# Minibinder substitutions against an Enterococcus B12-binding domain-containing protein

The target is a B12-binding domain-containing protein from Enterococcus sp., possibly just one domain of it.

Target sequence: MTIFLGGTCNESSWRDELMPMLEDAGFEYFNPVVDDWTPDFIAIENQIKSKQDTIELYVITSQMTGVYSIAEAVQSSNKRPRQTIFCVLEQGFDEGQLRSLRAVSDLISRNGARTHTKLNDIVLGLEAKK

The starting design is a 63-residue helical minibinder: QEERLPRSEQGEALVDFLVDNVPERGAMERQARFWKAADAAAGGDPVVETAIRLLEEKVRSMQ

The two are predicted to dock like this:
């Protein structure tokens, strides 16, 4: 089982915070953020996501500028809901943004996927399903 | 799986998210183009395609 660390890629500390927590809990992960991104990396990401036991995690922070991760999360929740986790870290968003992000979280949850608003809850949820 | 939203409602939620989180019409147009290209490269998803169609209509109505 590998956890794909999708979501906000810009100036973002959530991966730096979450990766040690996953390691301490004994989970493997794939970090798609690389310094020298190339188009070939799309194929590598798709290969990781296509594995039968990959969990697709999408963490959204207020630093987001590329918003396609939202579409990816919804798509994943429709195709493989039990292997999809969506987490909106709410700090820094305004009320209108949070309303629509919570509506997206709700639709993802209705598809059967896991949703959270805190990084620690991702790890607790993964441990509970082990 | 209980109370899954219909495809059209999921698409509408994505559009509402974009309207609330993408600050201006030009940026929305760029997102629509990017989403269309990325969805095609990923093999196509009905919910995402619905959202793209609705977003394109929304952008046109903002002229």
């Amino acid at each position: 089982m590998t956890i794909f660390l999708g979501g906000t890629c810009n100036e973002s500390s959530w991966r730096d915070e979450l990766m040690p927590m996953l390691e301490d809990a004994g989970f493997e992960y794939f970090n798609p953020v690389v310094d020298d991104w190339t188009p070939d990396f799309i194929a590598i990401e798709n290969q990781i996501k296509s594995k039968q036991d990959t969990i697709e995690l999408y963490v959204i922070t207020s630093q987001m500028t590329g918003v396609y991760s939202i579409a990816e999360a919804v798509q994943s929740s429709n195709k493989r809901p039990r292997q999809t986790i969506f987490c909106v870290l709410e700090q820094g968003f305004d009320e209108g943004q949070l309303r629509s992000l919570r509506a997206v979280s709700d639709l993802i949850s209705r598809n059967g996927a896991r949703t959270h608003t805190k990084l620690n809850d991702i790890v607790l949820g993964l441990e509970a399903k082990k | 799986q209980e109370e899954r939203l219909p495809r059209s409602e999921q698409g509408e939620a994505l559009v509402d998210f974009l309207v609330d989180n993408v600050p201006e019409r030009g940026a929305m147009e760029r997102q629509a183009r990017f989403w269309k290209a990325a969805d095609a490269a990923a093999g196509g998803d009905p919910v995402v395609e619905t959202a793209i169609r609705l977003l394109e209509e929304k952008v046109r109505s903002m002229q």

The site is mostly helical. Target Met64, Val67, Tyr68, Ile70, Ala71, Val74, Leu101 and Leu107 offer nonpolar surface, while Asn78, Gln97, Ser100 and Asn111 offer hydrogen bonds.

All structures and binding effects here come from computation, not experiment. Each variant is built on, and compared with, the best design so far, called the reference. Substitutions always belong to the binder.

## Phe34→Tyr

Within the binder, Phe34→Tyr increases predicted affinity for the target. Both rings rest against target Tyr68 from helix 2, so the contacts do not explain the gain. Tyr34 is carried forward.

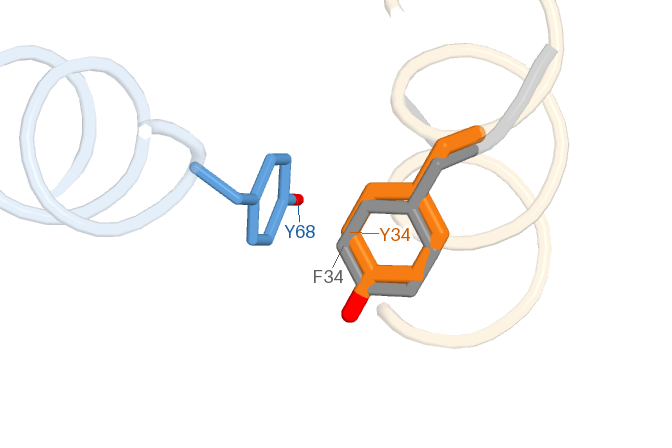
Phe34→Tyr beside target Tyr68, with the old side chain gray, the new one orange and the target blue. Each close-up shows one of several predicted models, with close polar atoms joined by dashes; only those that persist from model to model count as bonds in the text.

## Arg4→Met/Gln10→Tyr/Phe17→Gln/Tyr34→His

With Arg4→Met/Gln10→Tyr/Phe17→Gln/Tyr34→His, predicted binding suffers greatly, and no reliable complex emerges. In the reference, binder Arg4 and Gln10 hydrogen-bond to target Asn78 and Asn111, while binder Phe17 lies among target Met64, Val67, Ile70 and Leu101. Disturbing both patches is a plausible cause.

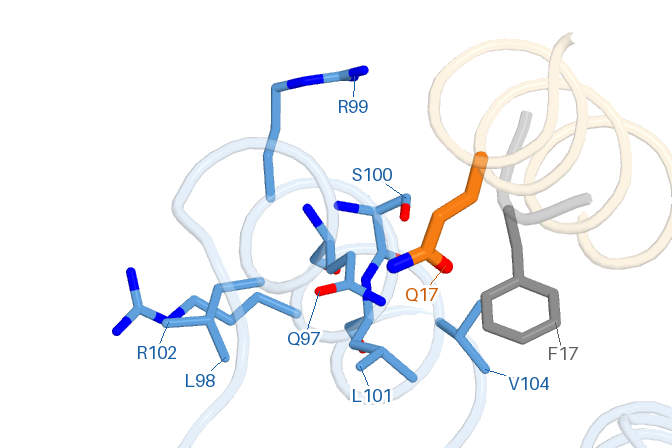
Phe17→Gln, overlaid on the earlier design's pose, near target Gln97, Ser100, Leu101 and Val104.

## Gln31→Glu

Gln31→Glu makes the design bind about as well as before in the prediction. Either side chain touches target Val67 from helix 2, suggesting that their similar shape matters more than the added charge. The reference stands.

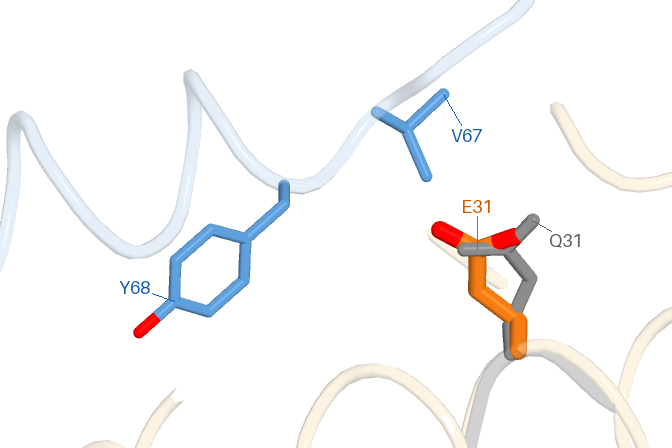
Gln31→Glu beside target Val67 and Tyr68.

## Val22→Ile/Tyr34→Thr/Ala38→Ser

Val22→Ile/Tyr34→Thr/Ala38→Ser, compared with the reference, produces much looser predicted binding, with no dependable placement. Binder Val22 previously met target Val67, and binder Tyr34 and Ala38 met target Tyr68. Small hydroxyl-bearing side chains may cover that ring poorly, though no substitution is isolated.

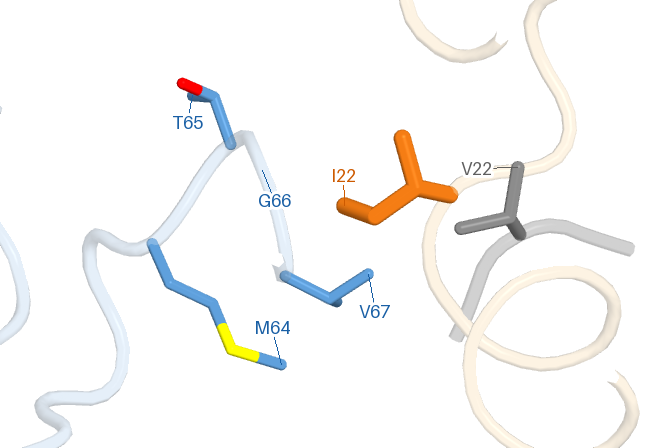
Val22→Ile beside target Met64, Thr65, Gly66 and Val67.

## Leu14→Ile/Asp20→His/Gln31→Glu

For the Leu14→Ile/Asp20→His/Gln31→Glu variant, computed affinity rises. In binder helix 1, position 14 keeps target Val74 but leaves Ile70, position 20 shifts its hydrogen bond from target Ser100 to Arg99, and binder Phe17 gains target Val104. Gln31→Glu was neutral alone, so the helix 1 changes are the likelier contributors. All three are carried forward.

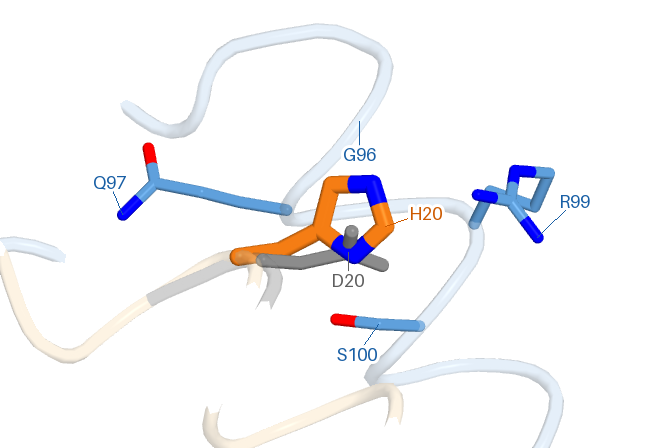
Asp20→His with target Gly96, Gln97, Arg99 and Ser100.

## Trp35→Phe

Given Trp35→Phe, the variant is expected to fall far short of the reference. The smaller ring still reaches target Val67, Tyr68 and Ala71 from helix 2, but may fill the space less well. Elsewhere, binder His20 and Asn21 lose contact with target Ser100, suggesting a wider shift.

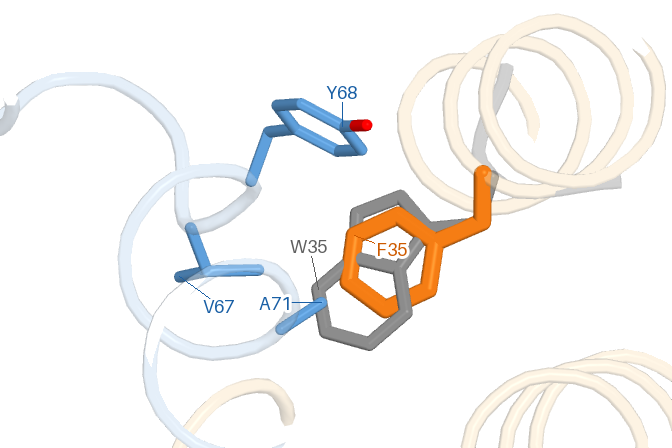
Trp35→Phe against target Val67, Tyr68 and Ala71.

## His20→Arg/Asn21→His/Asp39→Asn/Gly44→Arg

The His20→Arg/Asn21→His/Asp39→Asn/Gly44→Arg change decreases predicted affinity. Binder position 20 trades its hydrogen bond with target Arg99 for a close approach of like charges, a possible penalty. Binder His21 gains a bond to the backbone of target Met64 but loses the one to Ser100. Binder positions 39 and 44 have little or no target contact.

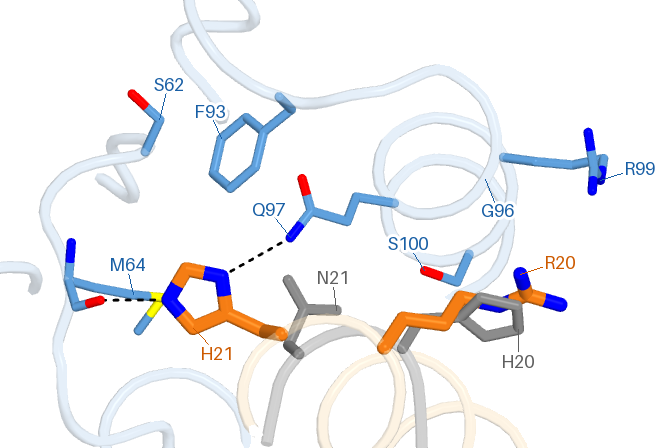
Asn21→His and His20→Arg near target Met64, Gln97, Arg99 and Ser100.

## Trp35→Val/Ala38→Ile/Asp45→Thr

With Trp35→Val/Ala38→Ile/Asp45→Thr, modelled binding suffers severely, and the binder's placement is uncertain. Valine removes the broad ring that covered target Val67, Tyr68 and Ala71, probably a major cost given Trp35→Phe. Added bulk beside target Tyr68 and the loop change beside target Gln75 may contribute.

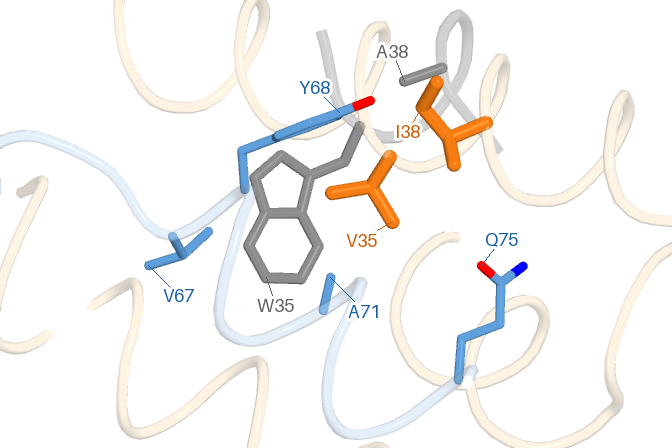
Trp35→Val and Ala38→Ile with target Val67, Tyr68, Ala71 and Gln75.

## Glu3→Gln/Phe17→Tyr/Leu18→Met

Glu3→Gln/Phe17→Tyr/Leu18→Met is predicted to make the design bind far worse. Binder positions 3 and 18 keep their contacts with target Arg110 and Val67, respectively. Binder position 17 loses target Met64 and Val104 and gains Ser100, perhaps because a hydroxyl fits poorly among nonpolar neighbours.

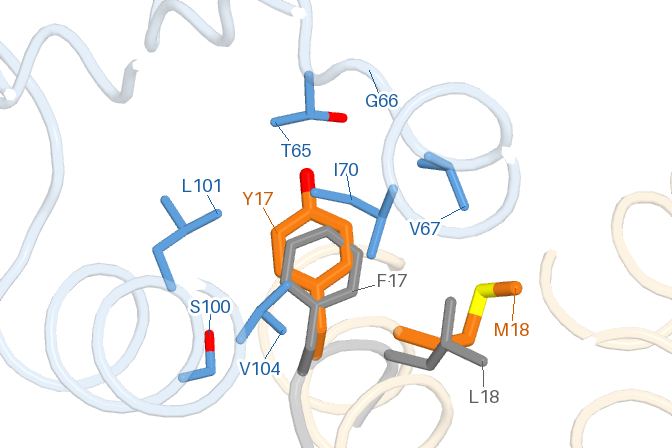
Phe17→Tyr and Leu18→Met with target Val67, Ile70, Ser100, Leu101 and Val104.

## Ala13→Ile/Leu18→Ile/Asn21→Arg/Tyr34→His

Ala13→Ile/Leu18→Ile/Asn21→Arg/Tyr34→His, compared with the reference, produces tighter predicted binding. Binder Ile13 lies against target Ala103, Val104 and Leu107, a surface alanine hardly reached. Binder Arg21 gives up the hydrogen bond to target Ser100, keeps the one to Gln97 and adds bonds to the backbone of target Ser62 and Met64.

Binder Ile18 only grazes target Val67, and binder His34 stays on target Tyr68. The longer reach at positions 13 and 21 plausibly explains the gain, although neither is tested alone. All four substitutions enter the reference.

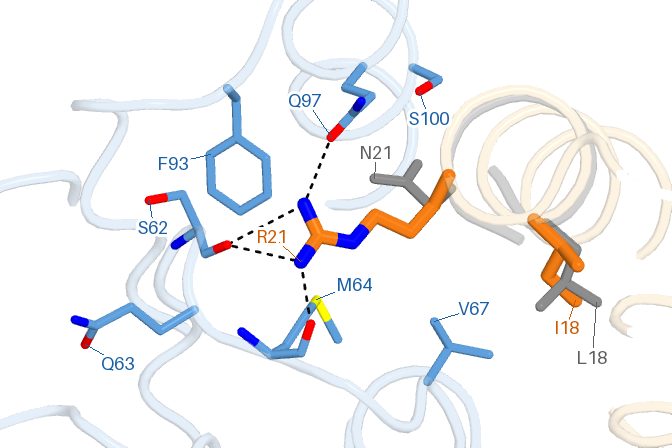
Asn21→Arg and Leu18→Ile with target Ser62, Met64, Val67 and Gln97.

## Gly11→Pro/Phe17→Tyr/His20→Asp

For the Gly11→Pro/Phe17→Tyr/His20→Asp variant, predicted affinity falls steeply, leaving no trustworthy pose. Binder Gly11 had no stable target contact, but proline could distort helix 1. The variant also adds a hydroxyl to the ring facing target Ile70 and Leu101, and removes the histidine lying on target Gly96 and Gln97.

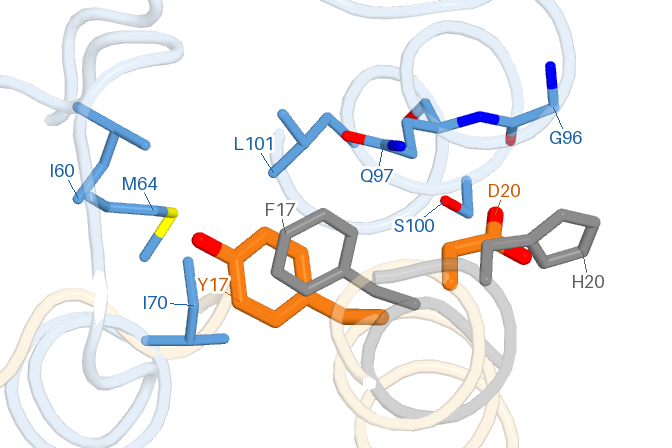
Phe17→Tyr and His20→Asp, overlaid on the earlier design's pose, near target Met64, Ile70, Gln97 and Leu101.

## Ile18→Leu/His20→Arg/Trp35→His/Gly44→Arg

Given Ile18→Leu/His20→Arg/Trp35→His/Gly44→Arg, the variant is expected to trail the reference by a wide margin. It cannot be placed reliably, but earlier variants suggest two liabilities: a smaller ring against target Val67, Tyr68 and Ala71, and a positive charge near target Arg99.

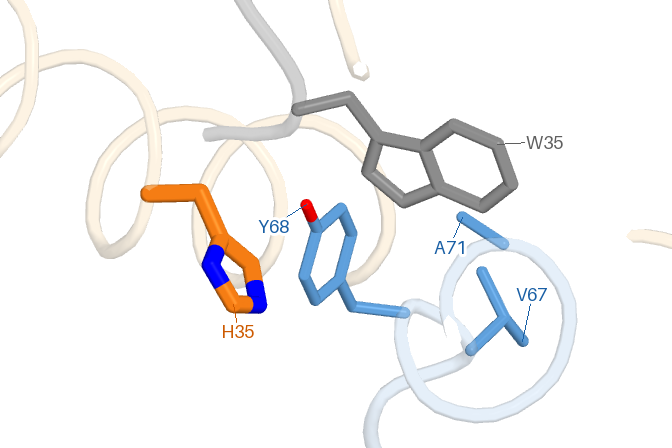
Trp35→His, overlaid on the earlier design's pose, with target Val67, Tyr68 and Ala71.

## Glu3→Gln/Arg4→Glu/Gln10→Met/Asp45→Thr

Within the binder, Glu3→Gln/Arg4→Glu/Gln10→Met/Asp45→Thr sharply decreases computed affinity, and the bound arrangement is unresolved. Binder Arg4 and Gln10 previously hydrogen-bonded to target Asn78. Glutamate and methionine side chains cannot normally donate such bonds, which may account for part of the loss.

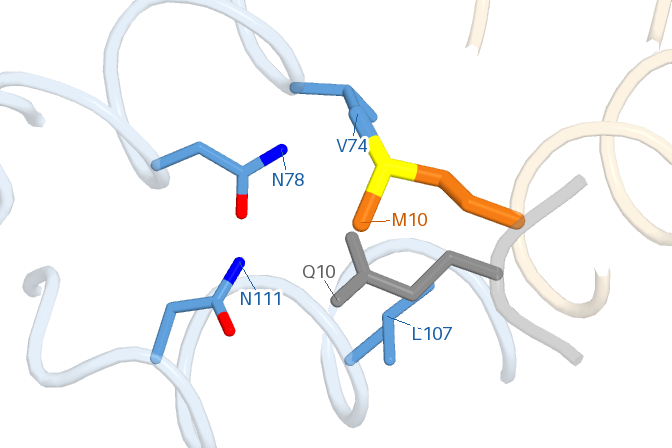
Gln10→Met with target Val74, Asn78, Leu107 and Asn111.

## Gln10→Lys/Arg21→Tyr/Glu31→Asp/Asp45→Thr

With Gln10→Lys/Arg21→Tyr/Glu31→Asp/Asp45→Thr, predicted binding suffers heavily, and no convincing complex forms. Tyrosine probably cannot reproduce arginine's bonds to the backbone of target Ser62 and Met64. The binder residues facing target Asn78, Val67 and Gln75 change too, so the cause remains open.

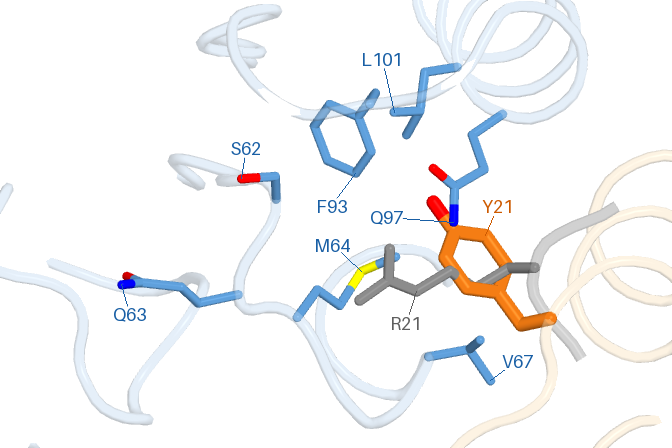
Arg21→Tyr near target Ser62, Met64, Val67 and Gln97.

## Phe17→Arg

Phe17→Arg makes the design bind far worse in the prediction, without a settled pose. Phenylalanine nestled among target Met64, Ile70, Ser100 and Leu101. Burying a charge in this mostly nonpolar patch probably costs favorable contact with water and offers little in return.

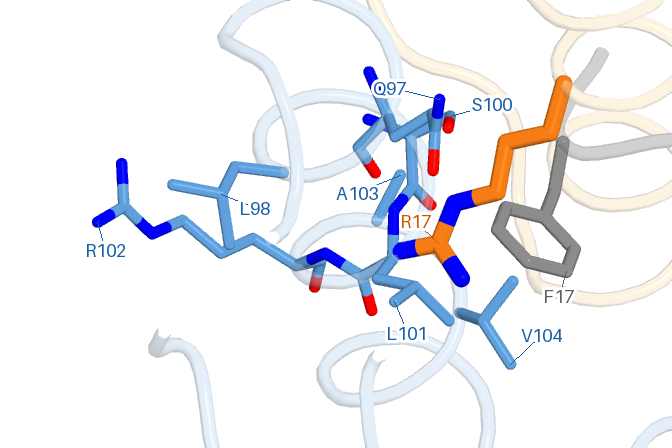
Phe17→Arg, overlaid on the earlier design's pose, near target Gln97, Ser100, Leu101 and Val104.

## Arg4→Gln/Leu5→Tyr/Glu31→Arg

Arg4→Gln/Leu5→Tyr/Glu31→Arg, compared with the reference, produces much looser modelled binding. Yet each new side chain forms hydrogen bonds: binder Gln4 with target Asn78 and Asn111, binder Tyr5 with target Asp106, and binder Arg31 with the backbone of target Thr65. The bond to target Asn78's backbone disappears, and binder Val48 leaves target Ala71, but the contacts do not readily explain so large a loss.

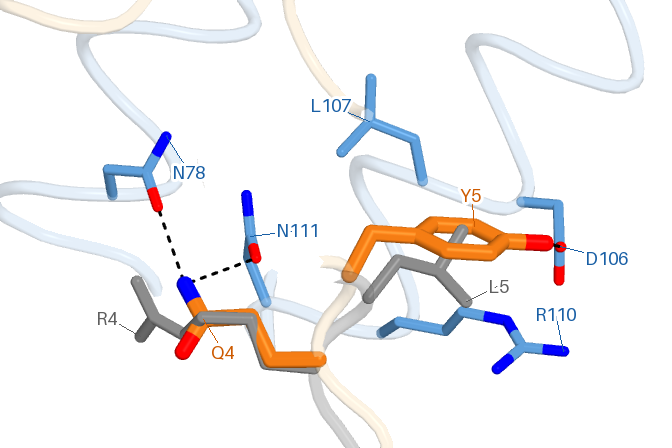
Arg4→Gln and Leu5→Tyr with target Asn78, Asp106, Leu107, Arg110 and Asn111.

## Val48→Ile

For the Val48→Ile variant, predicted affinity stays roughly level. The larger helix 3 side chain keeps target Ala71 and also reaches target Gln75, apparently to little benefit. The reference retains valine.

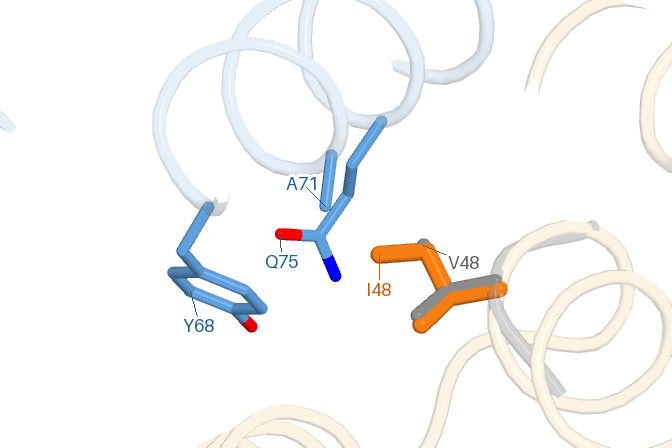
Val48→Ile near target Tyr68, Ala71 and Gln75.

## Glu3→Gln/Val22→Ile/His34→Leu

Given Glu3→Gln/Val22→Ile/His34→Leu, the variant is expected to roughly equal the reference. Binder position 3 loses its backbone hydrogen bond to target Arg110, and binder position 34 leaves target Tyr68. Meanwhile, binder Ile22 settles onto target Val67, whose backbone gains a bond from binder Glu31. These changes may offset one another or each matter little, and none is kept.

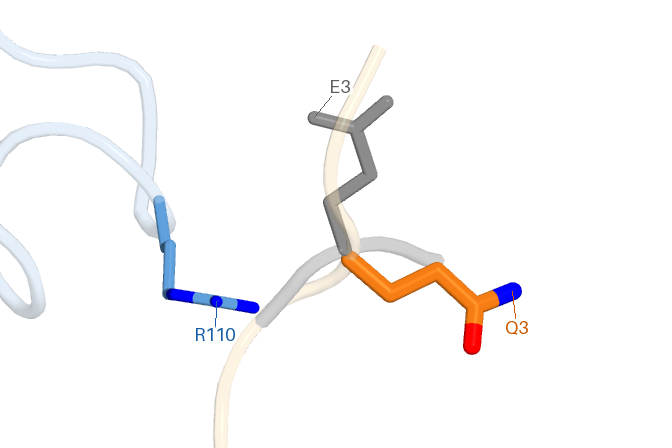
Glu3→Gln beside target Arg110.

## Ala13→Ile/Leu14→Ile/Leu18→Ile/Asp20→His/Asn21→Arg/Gln31→Glu/Phe34→His

The best design overall carries these substitutions relative to the start. It is predicted to bind far better than the starting design, and its interface is modelled with confidence.

Final sequence: QEERLPRSEQGEIIVDFIVHRVPERGAMEREARHWKAADAAAGGDPVVETAIRLLEEKVRSMQ

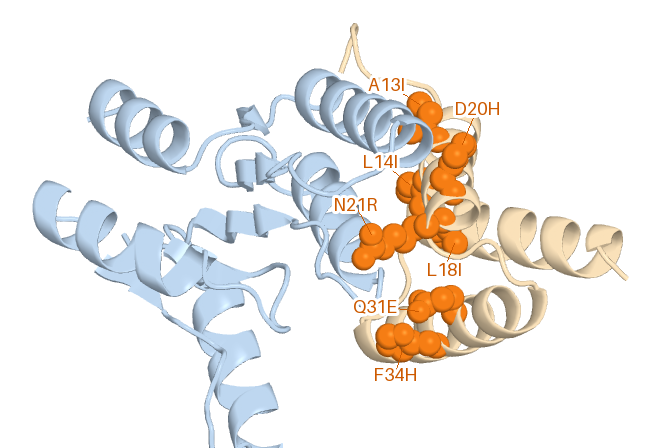
The final complex, with the target pale blue, the binder pale orange and side chains that differ from the start as orange spheres.

## What the target wants from a binder

The predictions favor two aromatic anchors, each supported by a single substitution: binder Phe17 against target Met64, Ile70 and Leu101, and binder Trp35 across target Val67, Tyr68 and Ala71. Every variant replacing either fares far worse.

Evidence from combined substitutions favors a branched nonpolar side chain at binder position 13, facing target Val104 and Leu107, and a long hydrogen-bond donor such as arginine at position 21, reaching the target's loop backbone. It also supports histidine at binder position 20 and keeping binder Arg4 and Gln10 opposite target Asn78. Binder position 34 is more permissive, and positions 31 and 48 tolerate the conservative changes tested alone.

The predictions argue against charge or added polarity at binder position 17 and a smaller side chain at 35, and more tentatively against positive charge near target Arg99 or proline in helix 1. Extra hydrogen bonds or packing contacts do not by themselves ensure better predicted binding.